# Fitting a nanobody to a universal stress protein

The target is a universal stress protein from Nitrospirota: MRRDYRRVMVVINGSMDVLKHGAKMAKEDNCRVTALKVLPEYEGDLSLVGVSNIEEALNSGREKVEQEIRDFAKHENVSIRTRIEYGDITEKIIEAVEDEETDLVIMGVKKQSIIDKILGDRTLDKVFSLVPCPLMVVRV

The starting binder is a nanobody (VHH): QVQLVESGGGLVQAGGSLRLSCAASGSFRLIYDMGWYRQAPGKQRELVAAIDPYDDITYADSVKGRFTLSRDNAKNTVYLQMNSLKPEDTAVYYCNVNLAGDYWGQGTQVTVSS

Folding the sequences together gives this model.
């Protein structure tokens, strides 16, 4: 039943605007909301591209995302848990859904982006095929 | 891809009722915007009713109070209950799903005789 969701995961893939849907559910349905962001892993030798402190660069990226989510949650006066992962977005969504016992996943799709239309459906299709809970698709 | 199967159209006298159905292919676990549009001869396609993932419904002013949209998530189907039909409601009715693109059904004819 849609209105009985208790553990909602909002997947941030590009736009932070998807968080507004998590905030809506936290306010209206008294559910636990986790924001999931999956960042790319570095592969290969980063010294060849001029990165001199890999740990500091990775930590800075994570901290920026965490701060953006905290700022959004504070602005909306809601509690949002933050989960940051590194690696393949599909794999990490599936793992996070299992770990958190998520009963609803929210993912955003962009309107009117030709590139997003070509590429974005593959992630949605994979997540839909592999997660055991409902998938809510929202426009961002 | 999403495939849409519309049904329930037909011929009815003014004041009558019809119920349109639109079943979307795939599992009931996928939740998205769905709606009904209509196009009368010589006119542009217009919104009739739409339901968002939160079950919030929007109606065109011309149908408010006469038409009721509902969704059965277990069947991944939306229904449009059309009561107090008028000749002006005569049109081809299209089901719409808005995901990473617009998906449309083939249309079902509704004809309201005076």
């Amino acid at each position: 039943m849609r209105r009985d969701y208790r553990r909602v995961m909002v997947v941030i893939n590009g736009s932070m605007d998807v968080l507004k849907h998590g905030a809506k559910m936290a306010k209206e349905d008294n559910c636990r909301v986790t924001a999931l962001k999956v960042l790319p892993e570095y592969e290969g030798d980063l010294s060849l591209v001029g990165v001199s402190n890999i740990e500091e660069a990775l930590n800075s990226g994570r901290e920026k995302v965490e701060q953006e989510i905290r700022d959004f949650a504070k602005h909306e006066n809601v509690s949002i848990r933050t989960r940051i992962e590194y690696g393949d977005i599909t794999e990490k969504i599936i793992e996070a859904v299992e770990d958190e016992e998520t009963d609803l996943v929210i993912m955003g799709v962009k309107k009117q982006s030709i590139i997003d239309k070509i590429l974005g459906d593959r992630t949605l299709d994979k997540v839909f095929s592999l997660v055991p809970c409902p998938l809510m698709v929202v426009r961002v | 891809q999403v495939q849409l199967v519309e049904s329930g159209g037909g011929l009815v006298q003014a004041g009558g009722s019809l119920r349109l159905s639109c079943a979307a292919s795939g599992s009931f676990r996928l939740i998205y915007d769905m709606g009904w549009y209509r196009q009368a001869p010589g006119k542009q396609r217009e919104l009739v009713a739409a339901i968002d993932p939160y079950d919030d419904i929007t109606y065109a002013d011309s149908v408010k109070g006469r038409f009721t949209l509902s969704r059965d998530n277990a069947k991944n189907t939306v229904y449009l209950q059309m009561n107090s039909l008028k000749p002006e409601d005569t049109a081809v009715y299209y089901c719409n799903v808005n995901l990473a693109g617009d998906y449309w059904g083939q249309g079902t004819q509704v004809t309201v005789s005076s």

The target site includes a largely hydrophobic strand, Leu135 to Arg139, and the preceding loop, Val131 to Pro134. Helices contribute His21, Lys24, Met25, Lys117 and Phe128, and another stretch runs from Val109 to Gln112.

All structures and outcomes here are computed, and none is measured. Numbering is sequential along each chain and follows no antibody scheme. Each mutant is built on the current lead, the best design so far. At first this is the starting nanobody, which cannot be placed confidently on the target.

## 1. Tyr32 to Phe and Pro53 to Glu

Q: Up, down or flat: where does predicted binding go with Tyr32 to Phe in the binder's CDR1 loop and Pro53 to Glu in CDR2?

A: Down. The pair removes a hydroxyl and trades a rigid proline for a negative charge. Neither design has a reliable pose, so contacts cannot explain the drop. Both replacements are discarded.

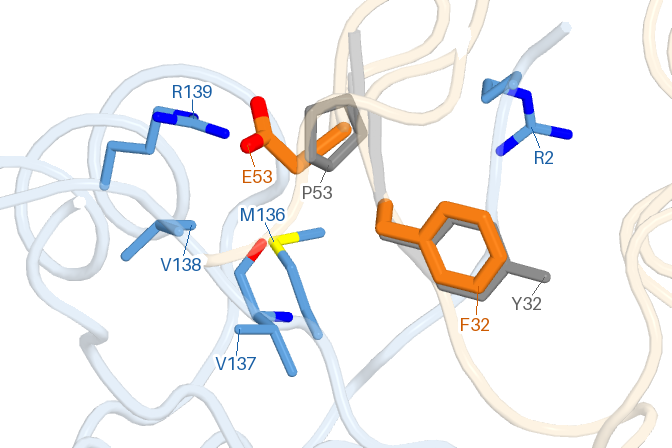
Tyr32 to Phe and Pro53 to Glu with target Met136 through Arg139; old side chains are gray, new ones orange and target residues blue. Here and below, any dashes link polar atoms that lie close in one sampled model; a bond that most other predictions lack is treated as absent in the text.

## 2. Arg29 to Met and Tyr54 to Asp

Q: Is modelled binding worse or better with Arg29 to Met in CDR1 and Tyr54 to Asp in CDR2?

A: Worse. The binder becomes more negative and loses an aromatic ring, but its placement remains uncertain and neither replacement can be singled out. The starting design stays.

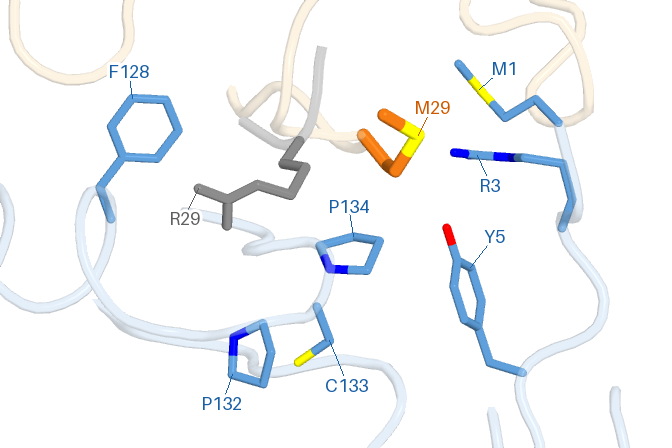
Arg29 to Met with target Phe128, Pro132, Cys133 and Pro134.

## 3. Tyr54 to Phe and Ala100 to Gly

Q: If we swap in Tyr54 to Phe in CDR2 and Ala100 to Gly in CDR3, does the binder hold on any differently?

A: Yes, it is predicted to hold on better. A confident pose emerges, with Phe54 against target His21, Met25, Met136 and Val138, while Gly100 grazes target Val109, Lys110 and Gln112. A ring without a hydroxyl may suit that mostly nonpolar patch, and glycine may let CDR3 bend more easily. Either could be responsible, and both are carried forward.

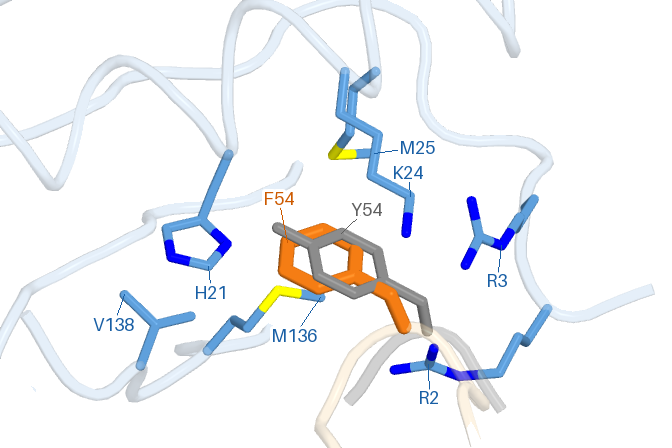
Tyr54 to Phe with target His21, Met25, Met136 and Val138.

## 4. Leu30 to Val

Q: How does Leu30 to Val in CDR1 compare with the current lead in predicted affinity?

A: It falls short. Leu30 rests against target Phe128 and Leu135, and with valine the pose becomes uncertain. The shorter, beta-branched side chain may fit this hydrophobic surface poorly. Leucine stays.

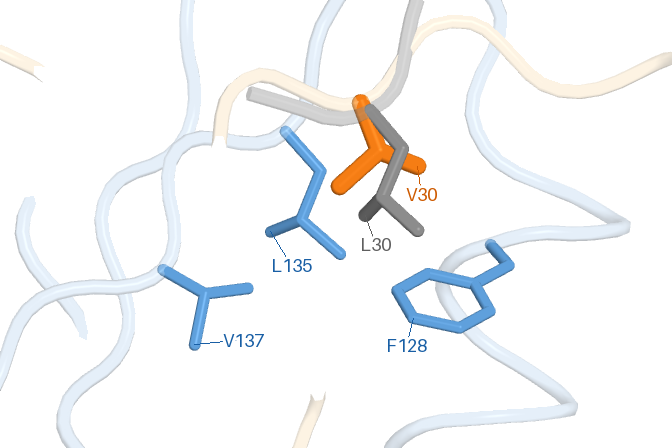
Leu30 to Val with target Phe128, Leu135 and Val137.

## 5. Leu30 to Ile

Q: Does Leu30 to Ile compromise binding?

A: Yes, predicted binding suffers. Isoleucine matches leucine in size, yet the binder again has no dependable placement. Like valine, it branches next to the backbone, which suggests that shape matters beside target Phe128 and Leu135. The current lead stands.

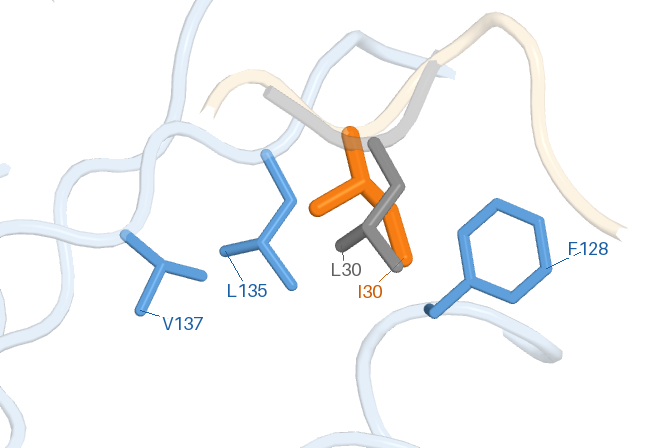
Leu30 to Ile with target Phe128, Leu135 and Val137.

## 6. Ile31 to Val

Q: Up, down or flat: how does Ile31 to Val in CDR1 move computed binding?

A: Far down. Ile31 forms backbone hydrogen bonds with the backbone of target Leu135 and Val137, as neighbouring strands do, and leans on target Met136. The mutant has no trustworthy pose. Valine offers the same backbone groups, so isoleucine's extra carbon probably supplies packing that steadies the pairing. Ile31 is retained.

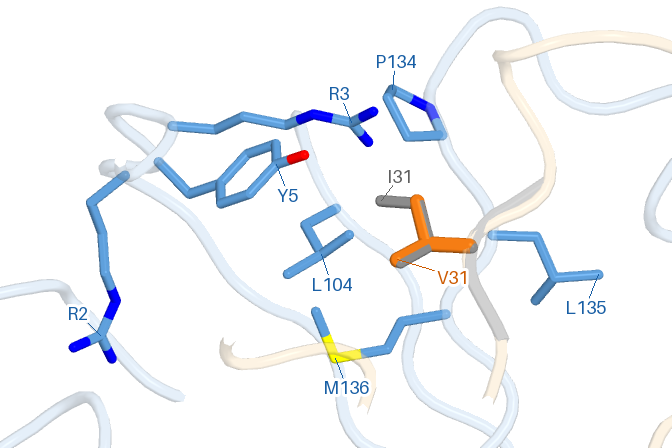
Ile31 to Val with target Tyr5, Pro134, Leu135 and Met136.

## 7. Asn98 to Phe

Q: Is predicted binding worse or better with Asn98 to Phe in CDR3?

A: Better. Asn98 touches and hydrogen-bonds to target Arg139. Phenylalanine gives up the bond but lies against target Val109, Lys111 and Arg139. Lysine and arginine have long hydrocarbon stems, and covering them is plausibly worth more than the lost bond. Elsewhere, binder Gln1 gains a hydrogen bond to target Asp125, and binder Arg29 meets target Pro132. Phe98 joins the current lead.

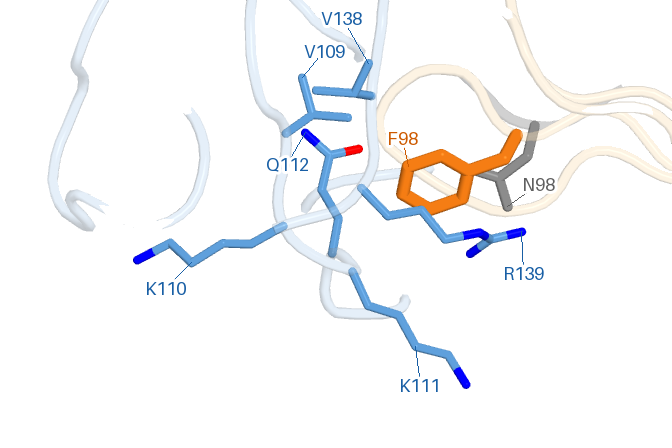
Asn98 to Phe with target Val109, Lys111 and Arg139.

## 8. Phe54 to Leu

Q: If we swap in Phe54 to Leu in CDR2, does the binder's grip change?

A: Not really; it is predicted to be about the same. Leucine keeps contact with target His21, Met25 and Met136, and trades Val138 for Lys24. Binder Pro53 picks up target Val138, while the contacts just gained by binder Gln1 and Arg29 disappear. The patch seems to accept a sizeable nonpolar side chain with or without a ring. Phe54 stays.

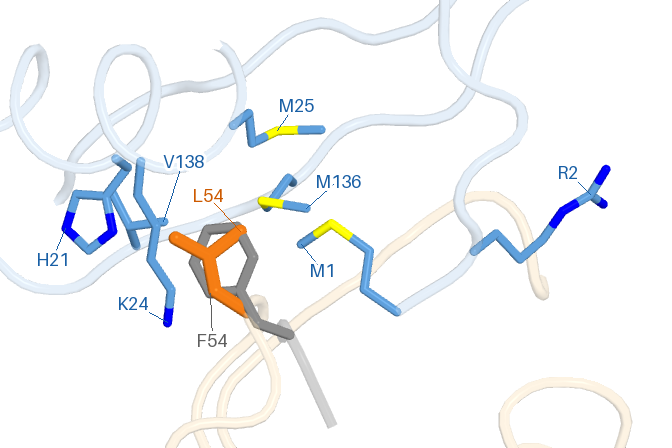
Phe54 to Leu with target His21, Lys24, Met25 and Met136.

## 9. Arg29 to Phe and Leu30 to Phe

Q: How does a CDR1 mutant with Arg29 to Phe and Leu30 to Phe compare with the current lead in expected affinity?

A: It falls far short. Arg29 hydrogen-bonds to the backbone of target Phe128, Val131 and Cys133, which a phenylalanine side chain cannot do. A ring at position 30 may also crowd target Phe128 and Leu135. Either could explain why the pose is no longer reliable, and neither is kept.

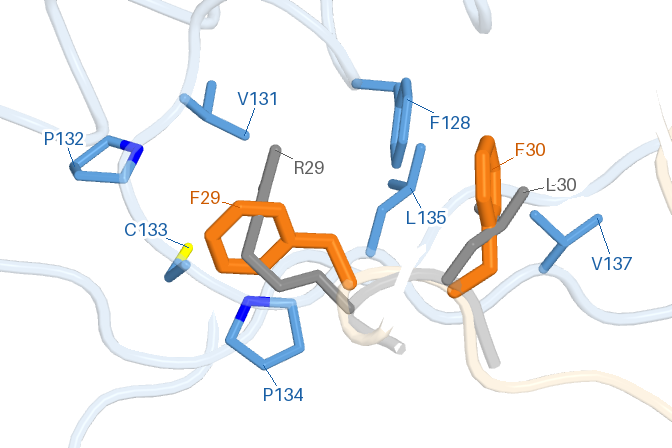
Arg29 to Phe and Leu30 to Phe with target Phe128, Val131, Cys133 and Leu135.

## 10. Pro53 to Thr and Tyr103 to Trp

Q: Do Pro53 to Thr in CDR2 and Tyr103 to Trp in CDR3 compromise binding?

A: Yes, modelled binding is weaker. Thr53 touches target Met136 as proline does. Tyr103 only brushes target Asp121, and tryptophan finds no lasting partner. The losses lie elsewhere: binder Asp33's salt bridge to target Arg139, binder Phe54's contact with target Val138, and binder Gln1's bond to target Asp125. Either replacement might shift the loops, and both are dropped.

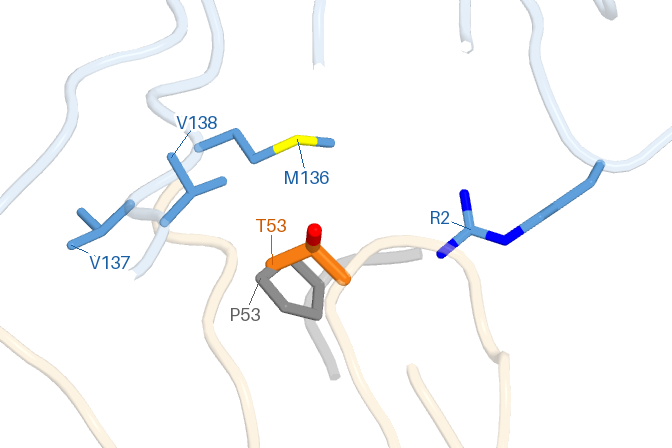
Pro53 to Thr with target Met136, Val137 and Val138.

## 11. Pro53 to Met

Q: Up, down or flat: what does Pro53 to Met do to predicted binding?

A: Down, sharply. Proline sits against target Met136, whereas the mutant cannot be placed with confidence. Methionine is also nonpolar, so proline's compact shape and backbone restraint are probably what count. That fits the glutamate and threonine mutants, although each carries a second replacement. Pro53 remains.

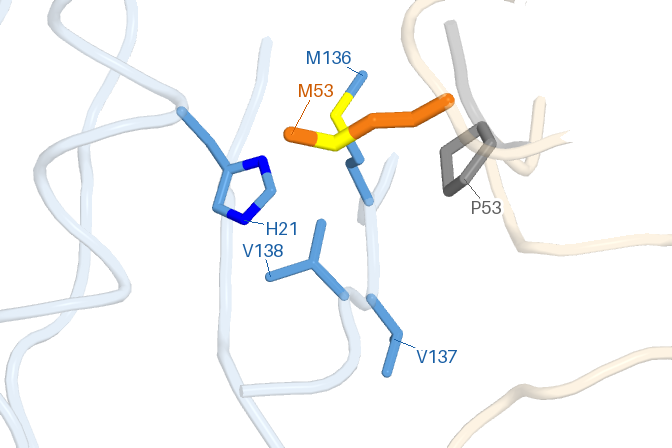
Pro53 to Met with target His21, Met136 and Val138.

## 12. Phe28 to Ile

Q: Is computed binding worse or better with Phe28 to Ile in CDR1?

A: Better. Neither side chain touches the target consistently, so the effect appears indirect, perhaps through loop shape. Binder Arg29 gains packing with target Cys133 and Pro134, and binder Phe54 reaches target Ile106, though binder Gln1 loses its bond to target Asp125. Ile28 is carried forward.

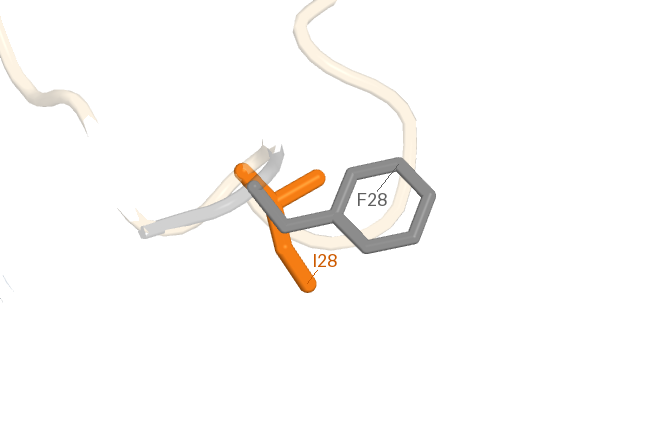
Phe28 to Ile, with no target residue near enough to draw.

## 13. Phe54 to Tyr and Phe98 to Asn

Q: If we swap in Phe54 to Tyr and Phe98 to Asn, restoring both starting residues, does the binder hold on differently?

A: Yes, it is predicted to lose much of its hold. Tyr54 adds a hydrogen bond to target His21 but leaves target Ile106 and Val138. Asn98 retains only target Arg139. Binder Asp55 gains a bond to the backbone of target Met1, but binder Arg29 loses its new packing and binder Asp102 loses a salt bridge to target Lys111.

The added hydrogen bonds apparently cannot repay these losses. Mutant 7 suggests that Asn98 bears some of the cost, while tyrosine's share is unresolved. Both phenylalanines stay.

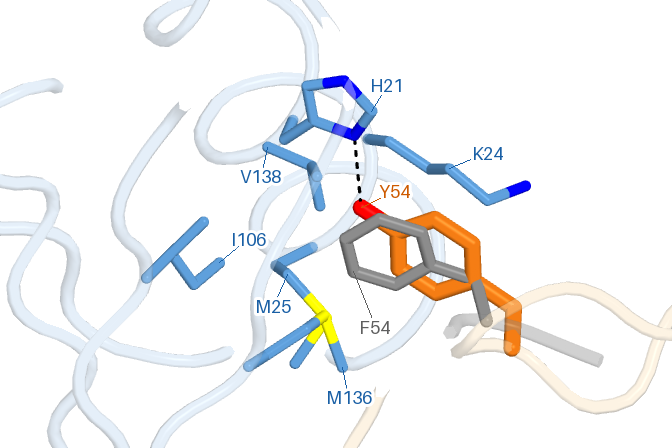
Phe54 to Tyr with target His21, Ile106, Met136 and Val138.

## 14. Ile57 to Thr and Gly101 to Arg

Q: How does predicted affinity with Ile57 to Thr in CDR2 and Gly101 to Arg in CDR3 compare with the current lead's?

A: The mutant comes out ahead. Position 57 has no persistent target contact in either form. Gly101 has none either, but Arg101 lies against target Lys117. Both are positive, so any benefit there presumably comes from packing their long side chains. The replacements are not tested separately, and both are kept.

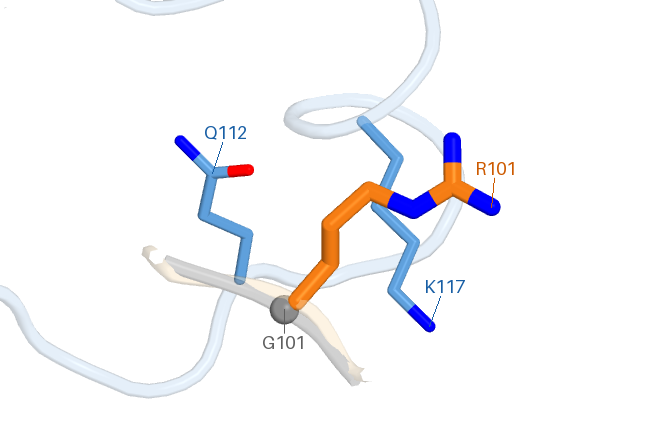
Gly101 to Arg with target Gln112 and Lys117.

## 15. Asp102 to Tyr

Q: Does Asp102 to Tyr in CDR3 compromise binding?

A: Yes, predicted binding is severely compromised. In the current lead, Asp102 only skims target Lys111. Tyrosine gains a hydrogen bond to target Arg139, while binder Arg29 loses contact with target Pro132. These changes hardly explain so large a drop, though a small acidic residue may suit the positive surroundings better than a bulky ring. Asp102 stays.

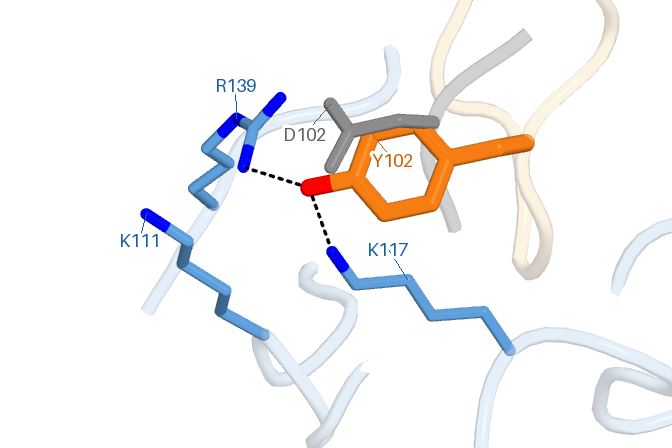
Asp102 to Tyr with target Lys111, Lys117 and Arg139.

## What this target wants

The best design is mutant 14, predicted to bind far better than the start. It carries Phe28 to Ile, Tyr54 to Phe, Ile57 to Thr, Asn98 to Phe, Ala100 to Gly and Gly101 to Arg.

Its sequence is: QVQLVESGGGLVQAGGSLRLSCAASGSIRLIYDMGWYRQAPGKQRELVAAIDPFDDTTYADSVKGRFTLSRDNAKNTVYLQMNSLKPEDTAVYYCNVFLGRDYWGQGTQVTVSS

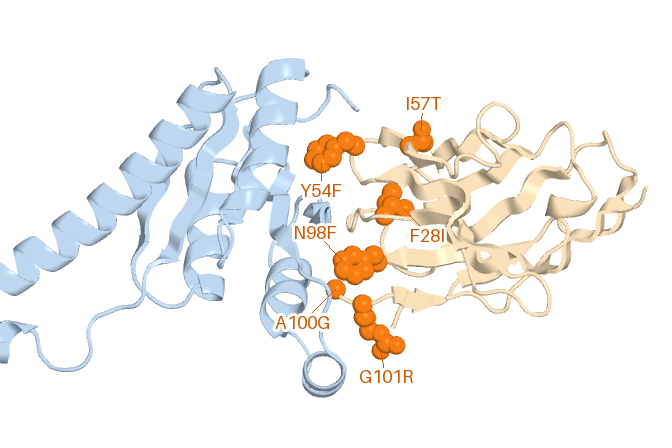
The final complex, with the target pale blue, the binder pale orange and side chains that differ from the start as orange spheres.

The predictions favor a CDR1 that pairs with the target strand at Leu135 and Val137. On the binder, that means Arg29 donating hydrogen bonds to the target backbone, Leu30 fitting against target Phe128 and Leu135, and Ile31 beside target Met136. In CDR2 they favor a compact Pro53 and a nonpolar phenylalanine or leucine at 54. In CDR3 they favor Phe98 across target Val109, Lys111 and Arg139, with aspartate kept at 102.

The final model also has salt bridges from binder Asp33 to target Arg139 and from binder Asp56 to target Lys24, plus a backbone hydrogen bond between binder Gly100 and target Gln112. No mutant isolates their contributions.

The predictions disfavor beta-branching at binder position 30, a shorter side chain at 31, replacing Pro53, and tyrosine at 102. They also suggest caution about removing Arg29 or trading nonpolar contact for an extra hydrogen bond.